Editing a nanobody against UPF0102 protein EYP36_06580

The target is UPF0102 protein EYP36_06580, from Calditrichota.

Target sequence: MSKTAKQQLGRKGEELAAAFLTKQGHKIISRNFRHGKGELDIVSIDSQVVVVSEVKSYLAPPLGAAEFRVNKQKQKQIIQTTYAFLAEHPNLQGMDVRFDVLIVDFSTYPAQIIRHRAAFWDEEGWG

Starting nanobody binder, numbered sequentially along the chain: EVQLVESGGGLVQAGGSLRLSCVASGITIKRNLMAWYRQPPGNERDWVATIMREYTSYADSVKGRFTVSRDNAKNTLYLQMNSLEPEDTATYYCWDRKYKIWGQGTLVTVSS

Every structure and outcome here is computed rather than measured, so effects on binding are at best plausible estimates.

What happens when the binder takes two edits together, alanine 35 to leucine and tryptophan 95 to arginine? Ala35 in CDR1 grazes the target's Gln93, while Trp95 in CDR3 rests against Gln93 and Gly94. The mutant scores far below the starting design, which remains the running best. It cannot be placed reliably on the target. Crowding by the leucine or loss of the broad aromatic ring could be responsible, but the pair does not separate them.

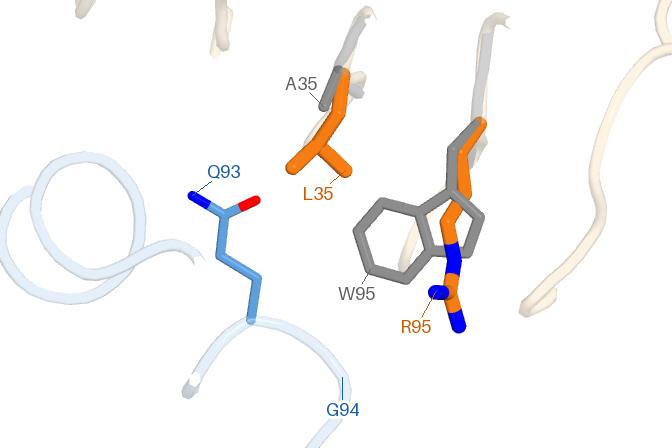
Tryptophan 95 to arginine and alanine 35 to leucine, overlaid on the earlier pose, with old side chains gray, new ones orange, and target Gln93 and Gly94 blue. Each close-up shows one of several predicted models, with close polar atoms joined by dashes; the text follows the consensus of the predictions, so the two can differ.

How does the binder respond to changing arginine 97 to leucine? This CDR3 arginine lies against target Leu86 and Gln93 and hydrogen bonds to the backbone of Gln93, Met95 and Gly127. Predicted binding is much weaker, and no dependable arrangement of the complex emerges. A leucine side chain cannot donate hydrogen bonds, so the edit probably removes an anchor to the target's backbone.

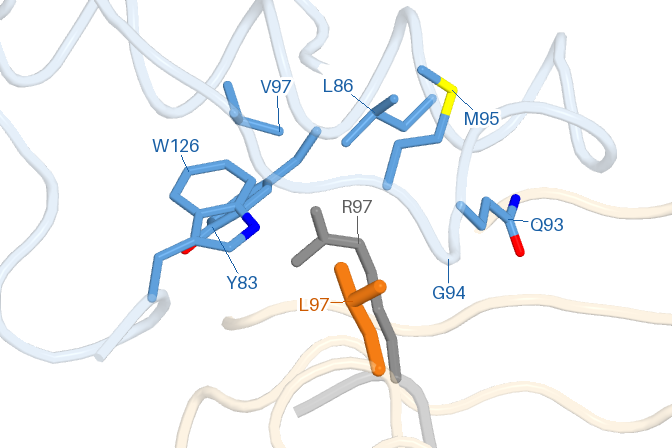
Arginine 97 to leucine, with target Leu86, Gln93 and Met95.

And what of arginine 53 to leucine, in the binder's CDR2? Arg53 leans on the target's Trp126. The mutant scores about level with the running best and is not kept. Leu53 makes no lasting contact with the target, which suggests that the arginine's contact contributes little.

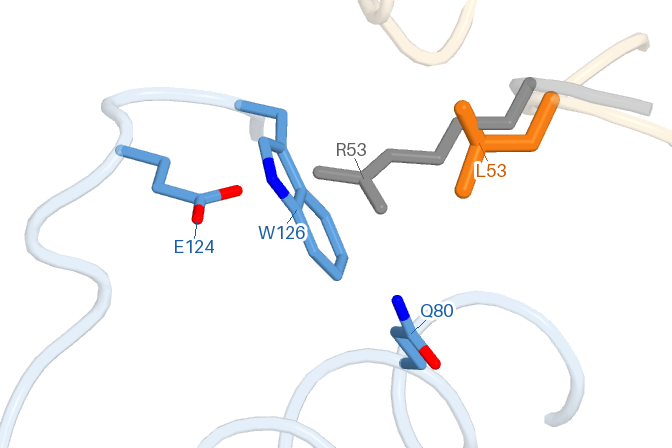
Arginine 53 to leucine, with target Gln80, Glu124 and Trp126.

What comes of pairing arginine 53 to glutamine with serine 57 to glycine? In the binder's CDR2, Arg53 touches target Trp126 and Ser57 hydrogen bonds to the backbone of target Ala87. The pair is computed to be favorable, and both edits enter the running best. Gln53 only brushes target Gln80 and Trp126, and Gly57 just reaches Ala87 and Glu88. These lighter contacts do not explain the gain, and neither edit can be credited alone.

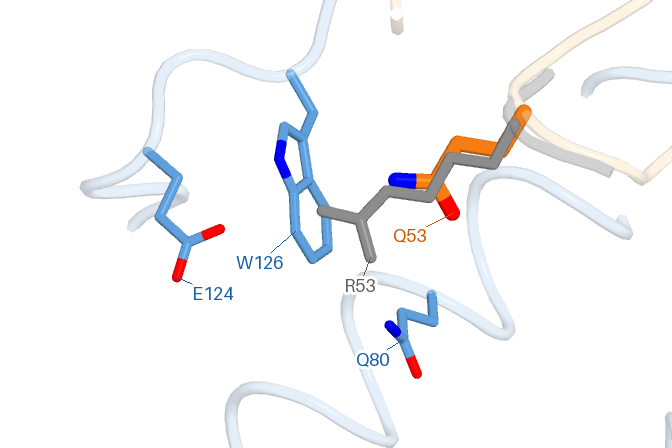
Arginine 53 to glutamine, with target Gln80, Glu124 and Trp126.

What does changing arginine 31 to phenylalanine do in CDR1? The binder's Arg31 forms a salt bridge with target Glu124 and lies against Trp126. Predicted binding is essentially unchanged, and the arginine stays. Phe31 makes only glancing contact with target Gly127, so the salt bridge appears dispensable in this design, perhaps because water competes well for both charges.

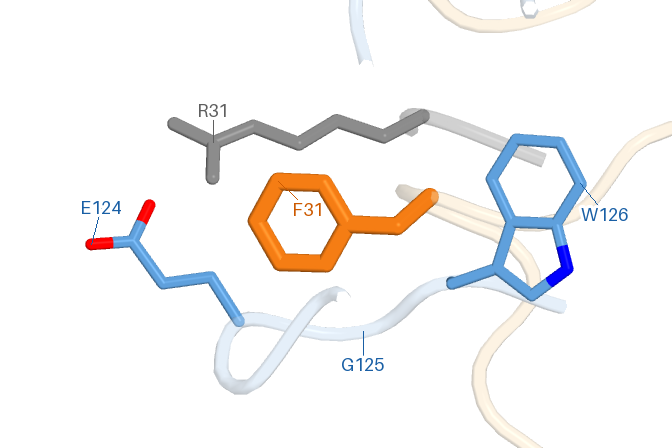
Arginine 31 to phenylalanine, with target Glu124, Gly125 and Trp126.

What if a charge is reversed, by changing arginine 97 to aspartate? In the running best, binder Arg97 rests on target Gln93 and hydrogen bonds to the backbone of Gln93, Met95 and Gly127. This mutant is far inferior by the score. Asp97 merely skims target Gln93, Gly94 and Gly127, and binder Trp95 loses its hold on Gln93 and Gly94. New contacts from binder Met52 to target Leu86 and from binder Gln53 to target Tyr83 do not compensate. A short, negative side chain is probably a poor partner for backbone carbonyl oxygens, which need hydrogen bond donors.

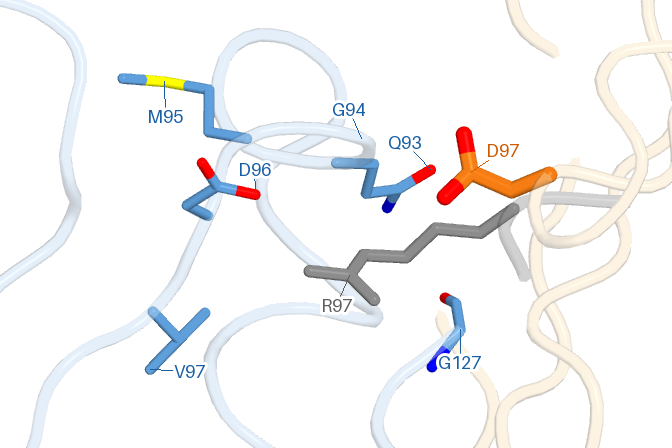
Arginine 97 to aspartate, with target Gln93, Gly94, Met95, Asp96 and Gly127.

How does lysine 100 to arginine fare? The binder's Lys100, in CDR3, makes only faint contact with target Gly94. The edit is computed to be roughly neutral and is not carried forward. Arg100 hydrogen bonds to the backbone of target Gly94 and forms a salt bridge with Asp96. The cost of immobilizing a flexible side chain and stripping away its water may cancel what these contacts offer.

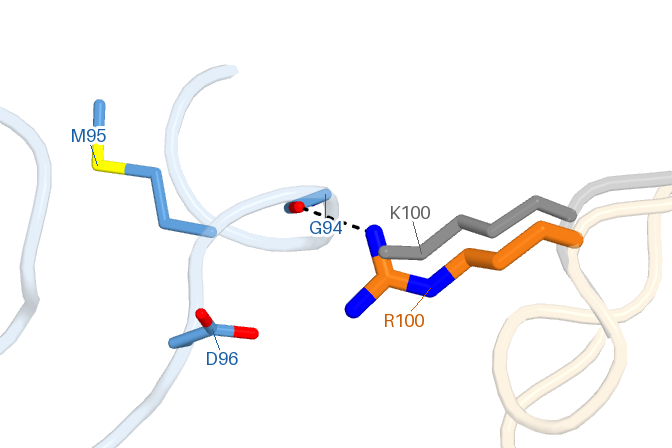
Lysine 100 to arginine, with target Gly94, Met95 and Asp96.

What follows from combining leucine 33 to glutamate with arginine 97 to lysine? Both original binder residues sit against target Gln93, and Arg97 also bonds to the backbone of Gln93, Met95 and Gly127. The combination is expected to reduce affinity sharply, and its position on the target is uncertain. Glutamate may bring an unpaired charge into the interface, and lysine may reproduce only part of arginine's bonding, but their shares of the loss are unknown.

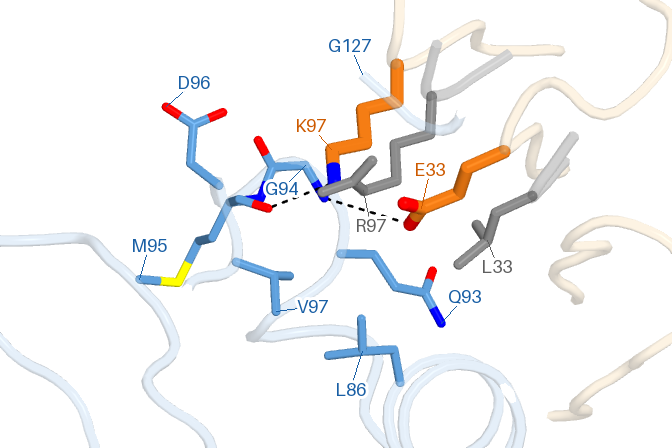
Arginine 97 to lysine and leucine 33 to glutamate, with target Leu86, Gln93, Met95 and Gly127.

What is the effect of tyrosine 55 to leucine? The binder's Tyr55, in CDR2, nestles against target His35 and Ala84. The mutant scores far below the running best, with no trustworthy placement on the target. Leucine is hydrophobic but shorter and branched, so reach and shape may matter more here than nonpolar character alone.

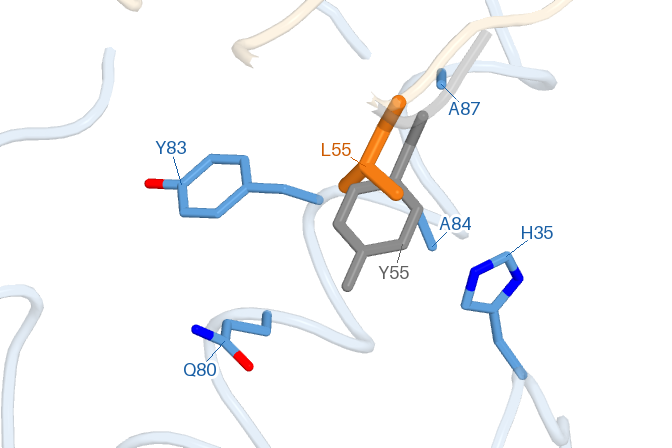
Tyrosine 55 to leucine, with target His35, Gln80, Tyr83 and Ala84.

How about methionine 52 to glutamate, in the same binder loop? Met52 lies against target Tyr83, Trp126 and Gly127. The edit is computed to be strongly unfavorable, and the complex is too uncertain for new contacts to be read. The likely difficulty is that a carboxylate gives up water beside the aromatic rings and receives little in return.

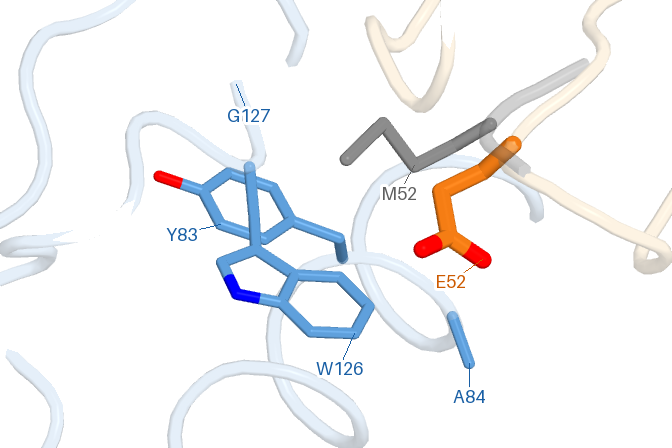
Methionine 52 to glutamate, with target Tyr83, Trp126 and Gly127.

Where does tyrosine 55 to glutamine leave the binder? The ring being replaced is again the one touching target His35 and Ala84. Predicted binding is weaker than for the running best, so tyrosine stays. Gln55 still touches both target residues and adds a hydrogen bond to His35. That may be why the loss is milder than with leucine, although both mutants point to a preference for the large, flat ring.

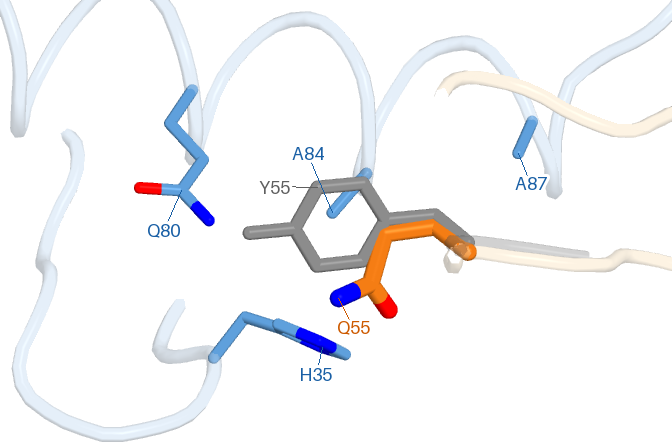
Tyrosine 55 to glutamine, with target His35 and Ala84.

What do alanine 35 to serine and threonine 50 to histidine do together? Binder Ala35 just reaches target Gln93, while Thr50 in CDR2 fits against Ala87 and Gln93 and hydrogen bonds to the latter. By the score, this mutant is greatly inferior. No reliable binding arrangement is found. Histidine may be too bulky for the threonine's place, though a contribution from the serine cannot be excluded.

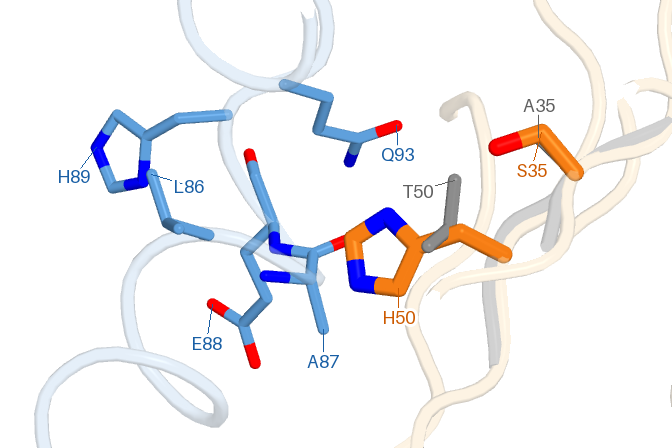
Threonine 50 to histidine and alanine 35 to serine, overlaid on the earlier pose, with target Ala87 and Gln93.

What does methionine 52 to leucine bring? The binder's methionine contacts target Tyr83, Trp126 and Gly127. The edit is expected to enhance affinity and joins the running best. Leu52 keeps the contacts with Tyr83 and Trp126. Elsewhere, binder Arg31 gains a salt bridge to target Asp122 and a hydrogen bond to the backbone of Gly125, binder Leu33 meets target Trp126, and binder Tyr55 leaves target His35. Unlike glutamate, leucine offers a nonpolar surface to the aromatic rings, and being less flexible than methionine, it may help settle the target's tail against CDR1.

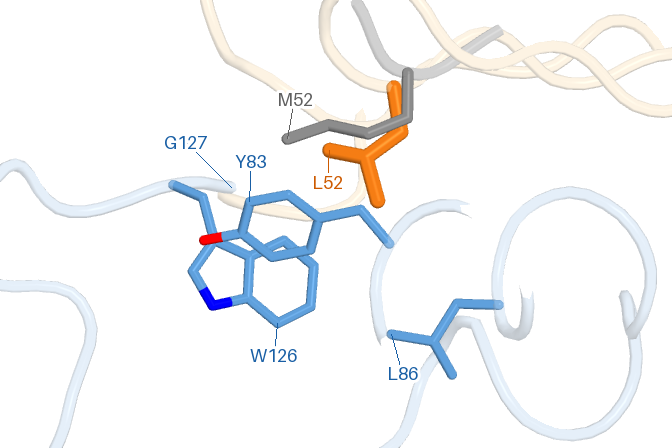
Methionine 52 to leucine, with target Tyr83, Leu86 and Trp126.

How does arginine 97 to lysine behave on its own? Binder Arg97 now bonds to the backbone of target Gln93, Met95 and Gly127, rests on Gln93, Trp126 and Gly127, and forms a salt bridge with Asp96. The mutant scores below the running best. Lys97 retains the contacts with Gln93 and Met95 but not the rest. Binder Arg31 also loses its bond to target Gly125, and binder Leu33 its contact with Trp126. A positive donor seems to do part of the job that leucine and aspartate cannot, while arginine's broad guanidinium group does more.

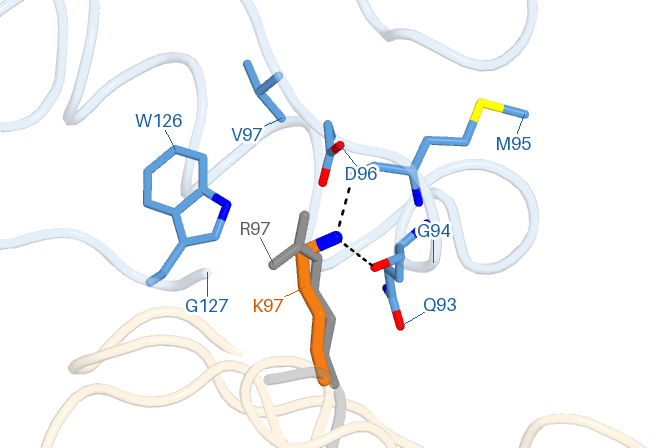
Arginine 97 to lysine, with target Gln93, Met95, Asp96, Trp126 and Gly127.

What happens with arginine 31 to leucine and leucine 33 to proline? In the binder's CDR1, Arg31 pairs with target Asp122 and Glu124 and bonds to the backbone of Gly125, while Leu33 touches Gln93 and Trp126. Predicted binding is far weaker, and the mutant has no well-defined place on the target. Proline may distort the binder's backbone, and leucine cannot form the salt bridges, but the effects are not separable.

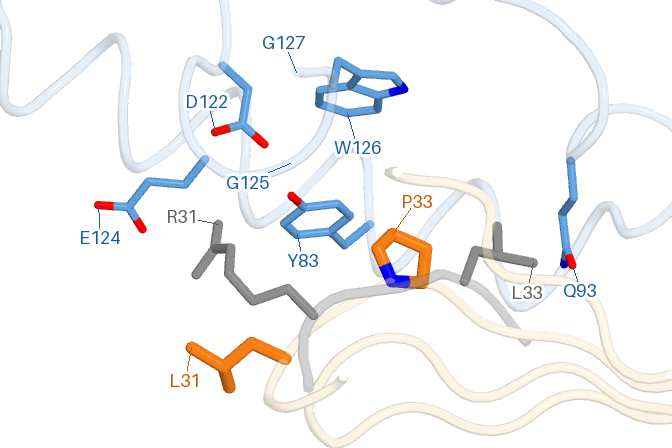
Arginine 31 to leucine and leucine 33 to proline, with target Gln93, Asp122, Glu124 and Trp126.

What about tyrosine 99 to lysine, in the binder's CDR3? Tyr99 has no persistent contact with the target. The mutant scores above the running best and replaces it. Lys99 has no persistent contact either. Binder Arg31 gains a backbone-to-backbone hydrogen bond with target Gly127, while binder Leu33 loses target Trp126, and binder Arg97 loses its salt bridge to Asp96 and its hydrogen bond to Gly127. These shifts offer no clear explanation, and the benefit may be indirect.

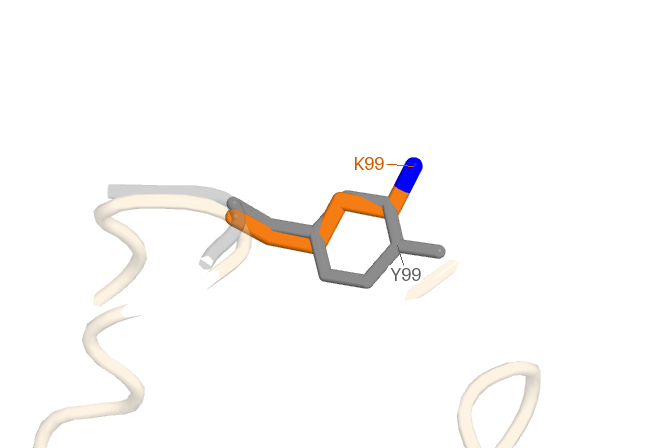
Tyrosine 99 to lysine, with no target residue near enough to be drawn.

What results from arginine 31 to lysine together with lysine 100 to arginine? Binder Arg31 forms salt bridges with target Asp122 and Glu124, lies against Glu124 and Gly125, and bonds to the backbone of Gly125 and Gly127. Binder Lys100 rests on target Gly94. The pair is expected to reduce affinity and is not kept. Lys31 retains only the bridge to Glu124, and Arg100 bonds to the backbone of Gly94. Binder Leu33 trades a backbone bond with target Gly127 for contact with Trp126, binder Leu52 reaches target Leu86, and binder Arg97 regains target Asp96. The thinner network at position 31 is a plausible cause, although arginine at 100 was tested alone only in an earlier design.

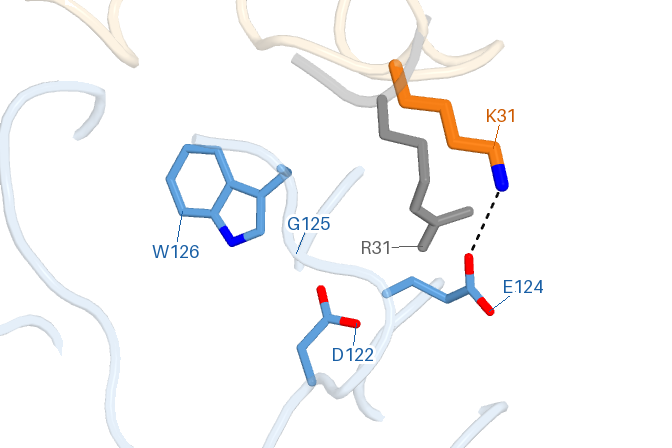
Arginine 31 to lysine, with target Asp122, Glu124, Gly125 and Trp126.

The best design overall carries arginine 53 to glutamine, serine 57 to glycine, methionine 52 to leucine and tyrosine 99 to lysine. It scores far above the start, and its interface is predicted with confidence.

Final sequence: EVQLVESGGGLVQAGGSLRLSCVASGITIKRNLMAWYRQPPGNERDWVATILQEYTGYADSVKGRFTVSRDNAKNTLYLQMNSLEPEDTATYYCWDRKKKIWGQGTLVTVSS

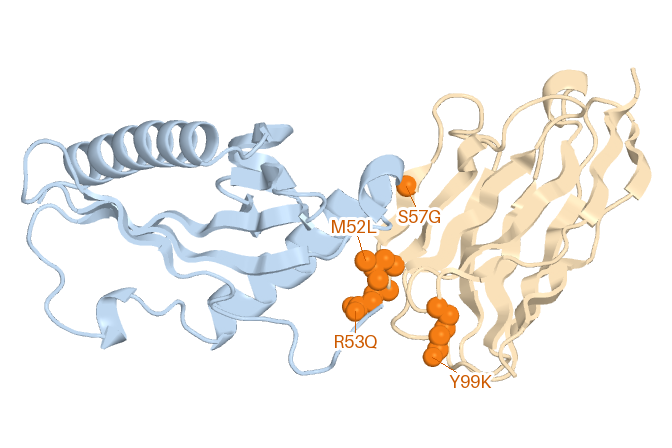
The whole final complex, with the target pale blue, the binder pale orange and the side chains that differ from the start as orange spheres.

What, then, does this target want from a binder? The predictions favor a firm hold on the target loop from Gln93 to Met95. Binder position 97 does best with arginine, which donates hydrogen bonds to that backbone. The binder's Leu33, Ala35, Thr50 and Trp95 surround target Gln93 and seem worth keeping, though they are tested only in paired edits. The predictions also favor a nonpolar side chain at binder position 52, preferably leucine, against target Tyr83 and Trp126, and a tyrosine ring at 55 against the target helix around Ala84.

In the final design, binder Arg31 engages the target's acidic Asp122 and Glu124, although phenylalanine is tolerated there earlier. The binder's Gln53 and Gly57 are favored as a pair, and Lys99 is favored without a direct contact. The predictions argue against negative charge at binder positions 52 and 97 and against the smaller side chains tried at 55 and 97. An added hydrogen bond or salt bridge, as at position 100, does not by itself ensure stronger predicted binding.